The starting design is an antibody Fv modelled against a TfoX N-terminal domain-containing protein from Bacteroidota. Every structure and binding outcome here is computed; none is measured.

Target sequence: MAYDEDLEKRLDAALNVFQKSISNYLSKKKMFGGLAIMYKGKMTVGIVKNDLMVRVVEGKMKDILKMDSVRPMDFTNRPLKEFIYVSSDGFKTEEELQNWIELGIEHAQNKLKQ

Starting design: VH: QVQLQESGPGLVKPSETLSLTCTVSGFSMTDYWLHWVRQAPGKGLEWLGVIKRDLSTTYNTPFTSRLTISVDTSKNQFSLKLSSVTAADTAVYYCARGGYGVMSHWGQGTLVTVSS VL: EIVLTQSPDFQSVTPKEKVTITCRASQSVGGKLHWYQQKPDQSPKLLIKHAEYSASGIPSRFSGSGSGTDFTLTINSLEAEDAATYYCQQSFSSILTFGQGTKLEIK

Here is the predicted structure of the unmutated complex.
């Protein structure tokens, strides 16, 4: 596996605390040597190696990127405005992990209303 | 609170080895990249090298034969050794931590003078 | 090695003015360009990371822009406490480099 299996277990546990109106639409998909959590077909959070990958609404990106543990996803000569990586220091507690998942779900919900 | 503090001798003789230690607290060294940077008097910043989370090292090209960076996680310390020093190695030496090449936290710096 | 060339080397400025400092890379660094402030007798302090994102606790008068080879640090309405030397630094290469620095002084 190309990703942290202990983080997957933490992610599974964190997903169980959501109401059924959300949890019924969550699924896992394996992609590019990583893991992604989908909400109604939209990516929310994922795991790549030891990092968390999160989709964040563009309006929150500026404040989120002030954190030391956060960097933008930059596959091209331009940064992707809605994607970040979070290093393990940014999700040491279950509360921190839960907060990242909530941001990813928020992004998916926002996209679905567009 | 995140802290980094350089320590070591302030005076080193030419041809000897400069040896510095950075003591850290408030974070786990295994979560971050750990850097050494120096600044000669009146000059700009010069990146020396990094030790990464997997303990691999990368050194700036002029220093590859003289520089060693290592960690001791049990002591919350990482170290710099620079061999065969000359007067050109006189500088303030900083340790720093960060993620993926962004140096977000720095020590206060320590002046090392190379003089016979 | 990726060379970062800053401009200007030195600038004497009046409080409340807008100040622009540029950094040009010898090859594309994408968005992996960061800015540091160093006041006299102090350690460098991270201002802007990844070209445009402020570090925690940085006043809003500091902003960054650019991508590829050309980057700008802007100080809107300069304060006296902003007298310092400013450095750009790239993290695109495995060998990190700093620009030569830009010193700002207050008139």
């Amino acid at each position: 596996m190309a990703y942290d299996e202990d983080l997957e277990k933490r992610l599974d546990a964190a997903l169980n605390v959501f109401q059924k109106s959300i949890s019924n639409y969550l699924s896992k998909k394996k992609m590019f040597g990583g893991l992604a959590i989908m909400y109604k077909g939209k990516m929310t959070v994922g795991i790549v190696k030891n990092d968390l990958m999160v989709r964040v609404v563009e309006g929150k990106m500026k404040d989120i990127l002030k954190m030391d543990s956060v960097r933008p996803m930059d596959f091209t000569n331009r940064p992707l405005k809605e994607f970040i990586y979070v290093s393990s220091d940014g999700f040491k507690t279950e509360e921190e992990l839960q907060n990242w998942i909530e941001l990813g779900i928020e992004h998916a919900q926002n996209k679905l209303k567009q | 609170q995140v802290q980094l503090q350089e320590s070591g001798p302030g005076l080193v003789k030419p041809s000897e080895t400069l040896s510095l230690t950075c003591t850290v607290s408030g974070f786990s060294m295994t979560d971050y990249w750990l850097h050494w940077v120096r600044q000669a008097p009146g000059k700009g910043l010069e990146w020396l090298g990094v030790i990464k989370r997997d303990l691999s090292t990368t050194y700036n090209t002029p220093f590859t034969s003289r520089l060693t960076i290592s960690v001791d996680t049990s002591k919350n310390q990482f170290s710099l050794k620079l061999s065969s020093v000359t007067a050109a190695d006189t500088a303030v030496y900083y340790c720093a931590r960060g993620g993926y090449g962004v140096m977000s936290h720095w020590g206060q710096g320590t002046l090392v003078t190379v003089s016979s | 090695e990726i060379v970062l060339t800053q401009s200007p080397d030195f600038q004497s400025v009046t409080p409340k003015e807008k100040v622009t400092i540029t950094c040009r890379a010898s090859q594309s660094v994408g968005g992996k360009l960061h800015w540091y402030q160093q006041k006299p007798d102090q350690s460098p302090k991270l201002l802007i990371k990844h070209a445009e994102y402020s570090a925690s606790g940085i006043p809003s008068r500091f902003s960054g822009s650019g991508s590829g080879t050309d980057f700008t640090l802007t100080i809107n309405s300069l304060e006296a406490e902003d007298a310092a030397t400013y450095y750009c630094q790239q993290s695109f290469s495995s060998i990190l480099t700093f620009g030569q620095g830009t010193k700002l002084e207050i008139k």

Residues are numbered sequentially along each chain. Heavy Asp31 and Tyr32, in CDR-H1, meet the patch formed by target Ser88, Asp89 and Lys92. Heavy Arg53 and Tyr100 engage target Asp51, while heavy Arg97 and His105 converge on target Asp68.

Light Lys49 hydrogen-bonds to the backbone of target Leu65 and Met67, and light His50 and Tyr53 rest against target Pro72 and Leu65, respectively. Light Gly31 reaches target Asp74, and light Glu52 pairs with target Lys81. Each trial is compared with the parent, meaning the best design so far.

In trial 1, are heavy p.Tyr32Asn and light p.His50Leu predicted to strengthen or weaken binding?

Result: They are predicted to weaken it. In the parent, heavy Tyr32 lies against target Asp89 and hydrogen-bonds to it, while light His50 leans on target Pro72. Losing either ring could cost packing, but the variant cannot be placed reliably, and the two effects cannot be separated.

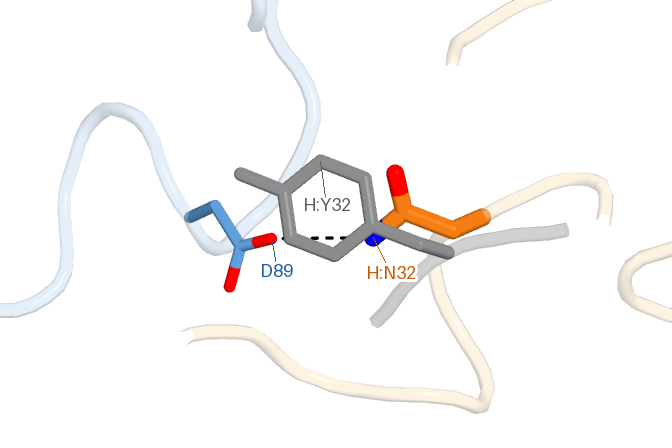
Heavy p.Tyr32Asn beside target Asp89, with the old side chain gray, the new one orange and the target residue blue. Each close-up shows one of several predicted models, with close polar atoms joined by dashes; a bond that most other predictions lack is treated as absent in the text.

How do heavy p.Asp31Asn and light p.Ser56Pro alter the interaction in trial 2?

Result: The predicted interaction is diminished. Heavy Asn31 lacks the charge that pairs Asp31 with target Lys92, and proline constrains CDR-L2 where light Ser56 grazes target Lys66. Either may matter, though the model settles on no dependable arrangement.

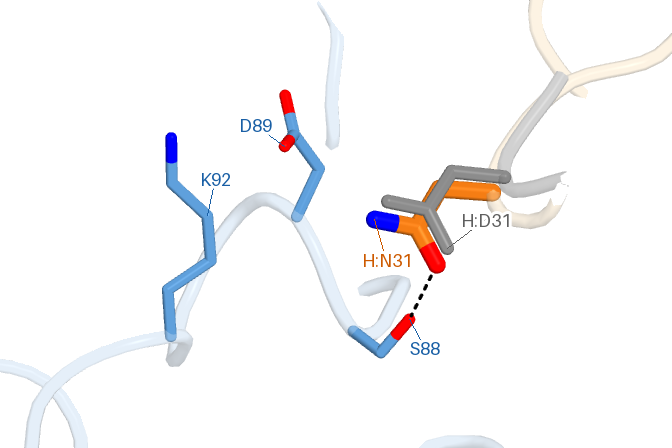
Heavy p.Asp31Asn with target Ser88, Asp89 and Lys92.

How does trial 3, light p.Lys49Phe, compare with the parent?

Result: It probably underperforms the parent. This framework lysine lies along target Lys66 and bonds to the backbone of target Leu65 and Met67, where a helix gives way to a loop. A phenyl ring cannot donate those hydrogen bonds, which may be why the variant finds no convincing placement.

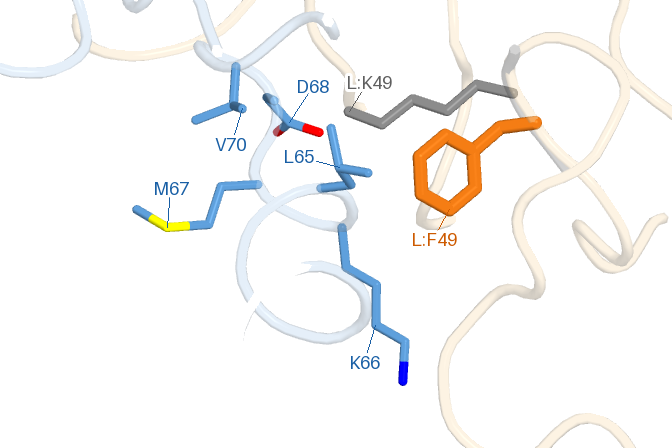
Light p.Lys49Phe among target Leu65, Lys66, Met67, Asp68 and Val70.

Were the binder to carry light p.Gly31Asn and light p.Ser54Asp, as in trial 4, how would it fare?

Result: Likely worse than the parent. Light Gly31 bonds through its backbone to target Asp74, whereas light Ser54 only brushes target Lys66. Adding a side chain to the glycine might disturb that close approach, but the variant's geometry is uncertain and neither change is tested alone.

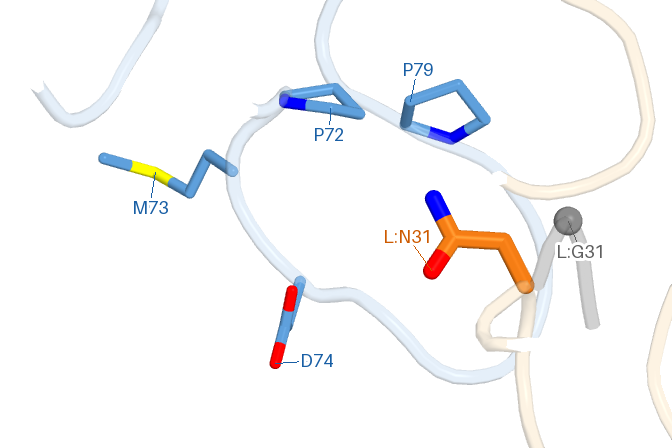
Light p.Gly31Asn near target Pro72, Met73, Asp74 and Pro79.

Could light p.Ala55Phe, in trial 5, weaken the interaction?

Result: Unlikely; it is predicted to strengthen it, and the variant becomes the parent. The small CDR-L2 alanine scarcely reaches target Lys66, while phenylalanine settles against target Asp68. The ring plausibly fills space beside an aspartate that the heavy chain already holds.

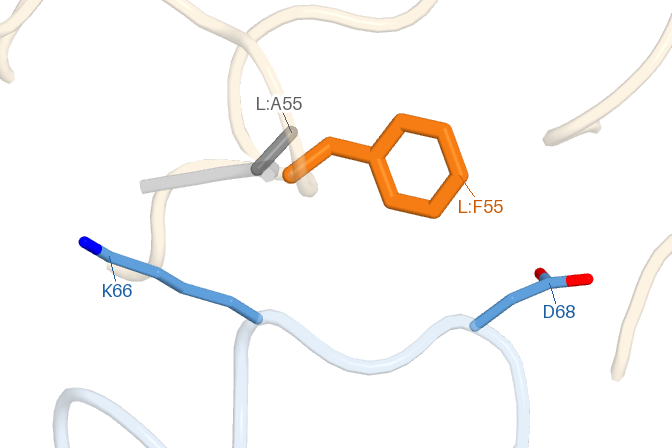
Light p.Ala55Phe with target Lys66 and Asp68.

Are heavy p.Gly99His and light p.Phe92Tyr, in trial 6, expected to strengthen or weaken binding?

Result: They are predicted to strengthen it greatly, and both are carried forward. Heavy Gly99, in CDR-H3, has no lasting contact, but histidine fits against target Asp68 and Ser87 and hydrogen-bonds to target Ser87 and Asp89. Light residue 92, in CDR-L3, merely loses a faint touch on target Asn77. The contacts suggest a role for the histidine, although the gain belongs to the pair.

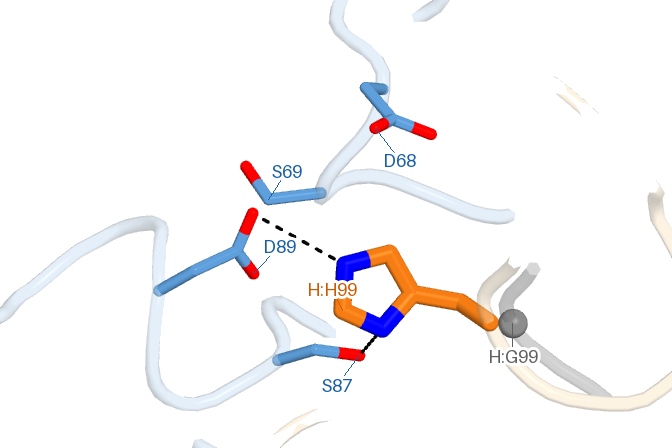
Heavy p.Gly99His among target Asp68, Ser69, Ser87 and Asp89.

What does light p.Ser54Asn do to the interaction in trial 7?

Result: It leaves the predicted interaction essentially unaltered, and the parent stays. Serine skims target Leu65 and Lys66, and asparagine skims only the latter, so neither seems to contribute much.

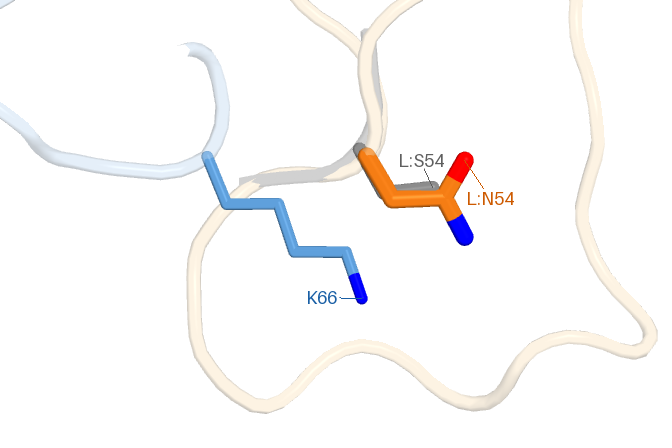
Light p.Ser54Asn beside target Lys66.

How does light p.Phe55Gln, in trial 8, measure up to the parent?

Result: It probably underperforms by a wide margin. The packing against target Asp68 disappears, and glutamine finds no stable partner. Light Lys49 also loses a bond that it makes in the parent to the backbone of target Val70, suggesting that the ring helps seat its neighbours.

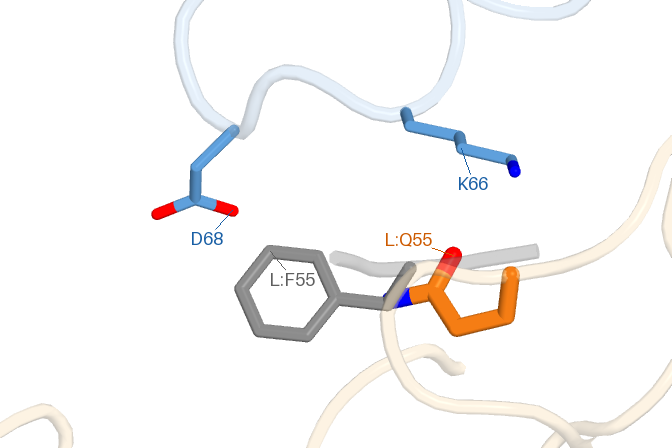
Light p.Phe55Gln with target Lys66 and Asp68.

With heavy p.Ser56Ile and heavy p.His99Tyr, how would the binder fare in trial 9?

Result: Likely worse than the parent. Heavy residue 56, in CDR-H2, makes no consistent contact in either form. Heavy Tyr99 rests on target Ser69 and Ser87 but lacks the histidine's hydrogen bonds. Heavy Asp31 loses its salt bridge and sits near the like-charged target Asp89, and light His50 and Tyr53 lose some packing. The larger ring may be shifting the interface.

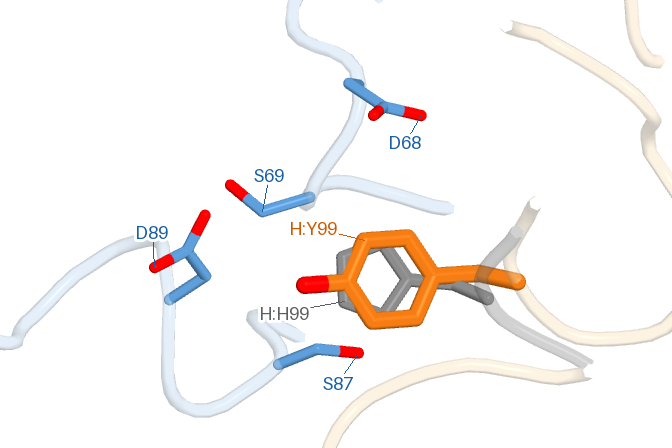
Heavy p.His99Tyr among target Asp68, Ser69, Ser87 and Asp89.

Could light p.Lys49Phe weaken the interaction when trial 10 applies it to the current parent?

Result: Yes, it is predicted to weaken it severely. The lysine now bonds to the backbone of target Val70 as well as Leu65 and Met67. With phenylalanine there is again no trustworthy placement, so the gains elsewhere apparently cannot replace this anchor.

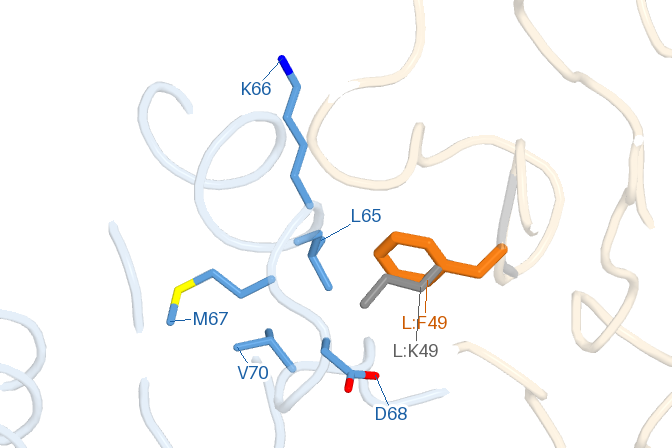
Light p.Lys49Phe laid onto the parent's pose, with target Leu65, Lys66, Met67, Asp68 and Val70.

In trial 11, is light p.Gly30Tyr predicted to strengthen or weaken binding?

Result: It is predicted to weaken it sharply. This CDR-L1 glycine makes only glancing contact with target Asp74 and Asn77. Tyrosine may be too bulky or may distort the binder's loop, but the modelled complex is too uncertain to tell.

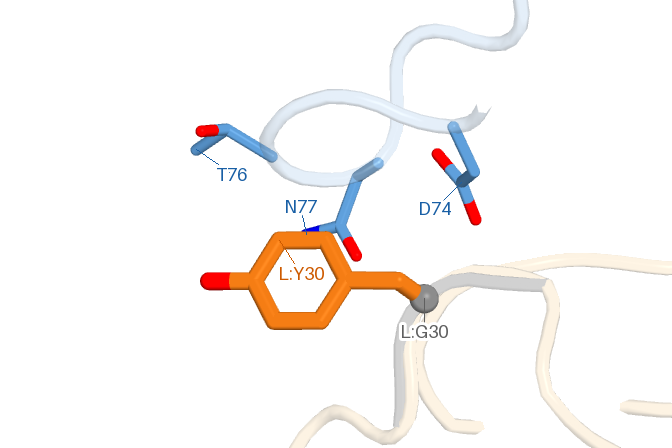
Light p.Gly30Tyr laid onto the parent's pose, with target Asp74, Thr76 and Asn77.

How do heavy p.Arg53Lys and light p.Phe55Asp alter the interaction in trial 12?

Result: The predicted interaction is greatly diminished. Heavy Lys53 keeps the positive charge in CDR-H2 yet loses the salt bridge to target Asp51. Light Asp55 gives up the packing on target Asp68, which may repel it, and just grazes target Lys66. The bonds from light Lys49 and Ser56 to the backbone of target Val70 and Lys66, respectively, also go. Both changes could contribute.

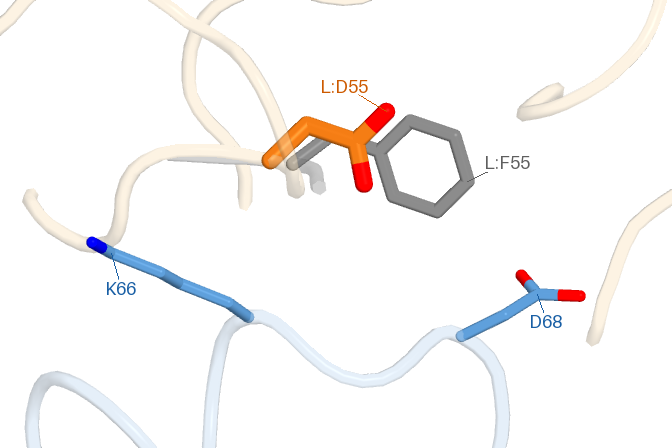
Light p.Phe55Asp with target Lys66 and Asp68.

How does trial 13, heavy p.Asp31Arg, compare with the parent?

Result: It probably matches the parent, which is retained. Reversing the charge removes the salt bridge to target Lys92, but arginine hydrogen-bonds to target Ser88, including its backbone, and lies along target Asp89 and Lys92. The new contacts seem to offset the loss.

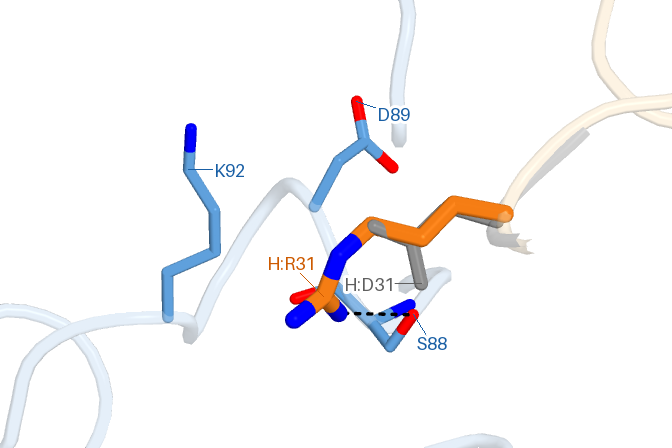
Heavy p.Asp31Arg with target Ser88, Asp89 and Lys92.

Were the binder to carry light p.Ser28Gly, as in trial 14, how would it fare?

Result: Likely on par with the parent, so serine stays. Glycine gives up a marginal contact between CDR-L1 and target Asn77, which appears to count for little.

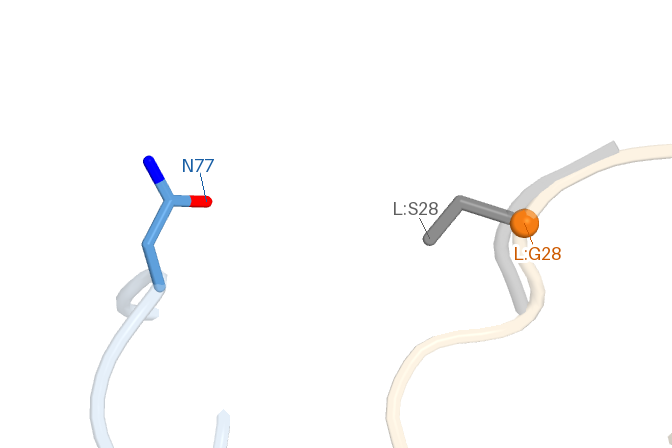
Light p.Ser28Gly beside target Asn77.

Could light p.Phe55Arg weaken the interaction in trial 15?

Result: Unlikely; predicted binding stays similar, and the change is not kept. The arginine forms a salt bridge with target Asp68, but that aspartate loses its salt bridge to heavy Arg97, its packing with heavy His99 and its hydrogen bond to heavy Ser104. This looks like an exchange of partners with no net benefit.

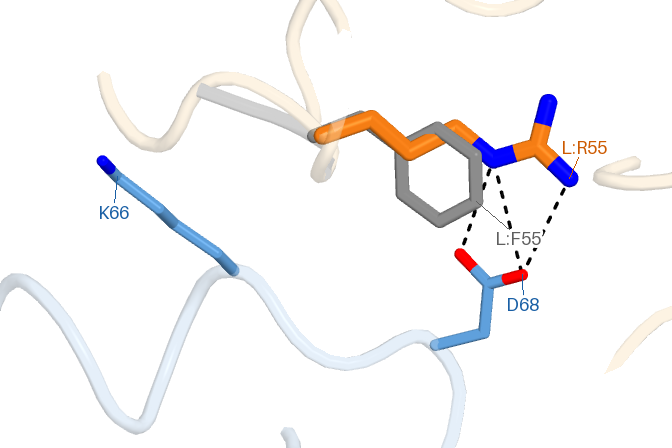
Light p.Phe55Arg with target Lys66 and Asp68.

Are heavy p.His99Ser and light p.His50Trp, in trial 16, expected to strengthen or weaken binding?

Result: They are predicted to weaken it. Light Trp50 covers target Arg71 and Pro72 as histidine does. Heavy Ser99, however, hardly reaches target Asp68, Ser87 and Asp89, and heavy Asp31 loses its bond to target Ser88. Serine may be too short, though a cost from tryptophan cannot be excluded.

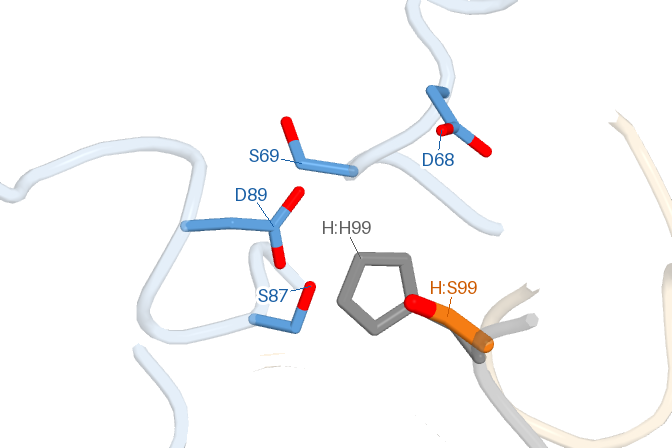
Heavy p.His99Ser among target Asp68, Ser69, Ser87 and Asp89.

What does heavy p.Tyr32His do to the interaction in trial 17?

Result: The predicted interaction is enhanced, and the variant becomes the parent. Histidine preserves both the hydrogen bond and the packing with target Asp89, and heavy Asp31 now rests against that residue too. A smaller polar ring may let CDR-H1 sit more snugly, although such similar contacts explain the gain only partly.

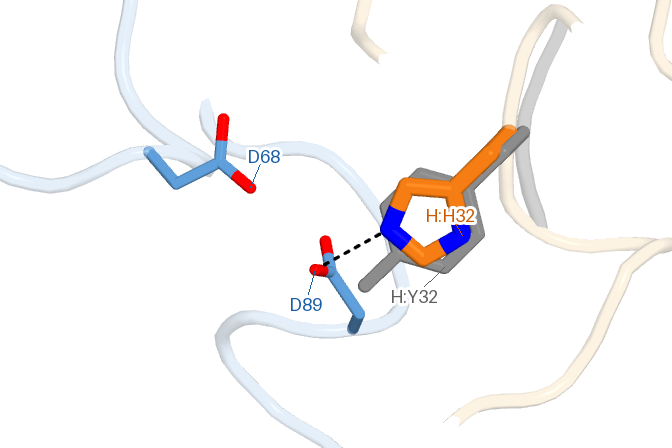
Heavy p.Tyr32His with target Asp68 and Asp89.

How do heavy p.Asp31Phe and light p.Phe55Asn, in trial 18, measure up to the parent?

Result: They probably underperform it by far. Heavy Phe31 lies over target Ser88, Asp89 and Lys92 without the aspartate's polar bonds. Light Asn55 leaves target Asp68 and only skims target Lys66. Heavy His32 and His99 lose their bonds to target Asp89, and light Lys49 trades its backbone bond at target Val70 for one at Lys66. The loss cannot be assigned to either change alone.

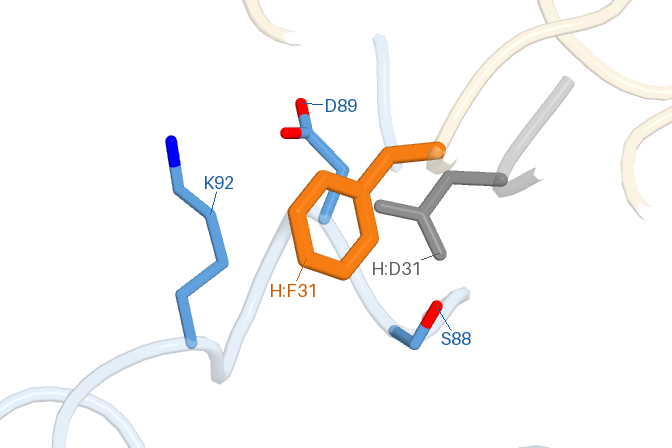
Heavy p.Asp31Phe with target Ser88, Asp89 and Lys92.

The best design overall is that of trial 17, carrying heavy p.Tyr32His and p.Gly99His with light p.Ala55Phe and p.Phe92Tyr. It is predicted to bind far better than the start, with a confidently modelled interface.

Final design: VH: QVQLQESGPGLVKPSETLSLTCTVSGFSMTDHWLHWVRQAPGKGLEWLGVIKRDLSTTYNTPFTSRLTISVDTSKNQFSLKLSSVTAADTAVYYCARGHYGVMSHWGQGTLVTVSS VL: EIVLTQSPDFQSVTPKEKVTITCRASQSVGGKLHWYQQKPDQSPKLLIKHAEYSFSGIPSRFSGSGSGTDFTLTINSLEAEDAATYYCQQSYSSILTFGQGTKLEIK

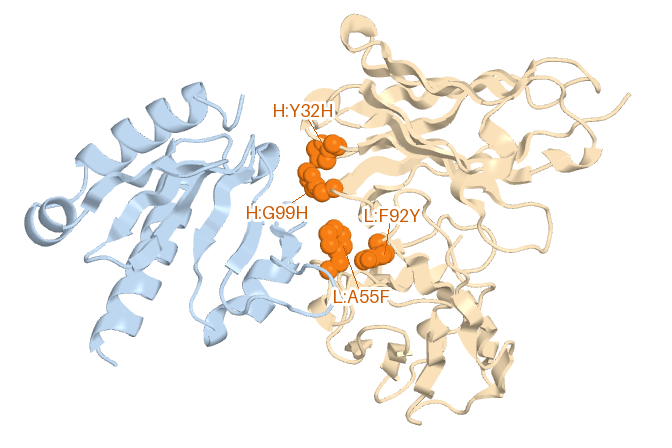
The whole final complex, with the target pale blue, the binder pale orange and side chains that differ from the start as orange spheres.

What, then, does this target want from a binder?

The predictions favor compact, hydrogen-bonding rings around target Ser87 and Asp89, supplied by heavy His32 and His99. They also favor light Lys49 as a donor to the backbone of target Leu65, Met67 and Val70. Target Asp68 is held by heavy Arg97 and Ser104 and suits a large side chain at light position 55 that can engage it, with phenylalanine and arginine doing about equally well. Heavy Arg53 and Tyr100 hold target Asp51, while light His50 and Tyr53 cover target Pro72. Heavy position 31 accepts aspartate or arginine, both of which bond to target Ser88.

The predictions disfavor phenylalanine at light position 49, tyrosine in place of light Gly30, and small, amide or acidic side chains at light position 55, although the acid is tested only alongside another change. On similarly paired evidence, they argue against tyrosine or serine at heavy position 99 and lysine at heavy position 53.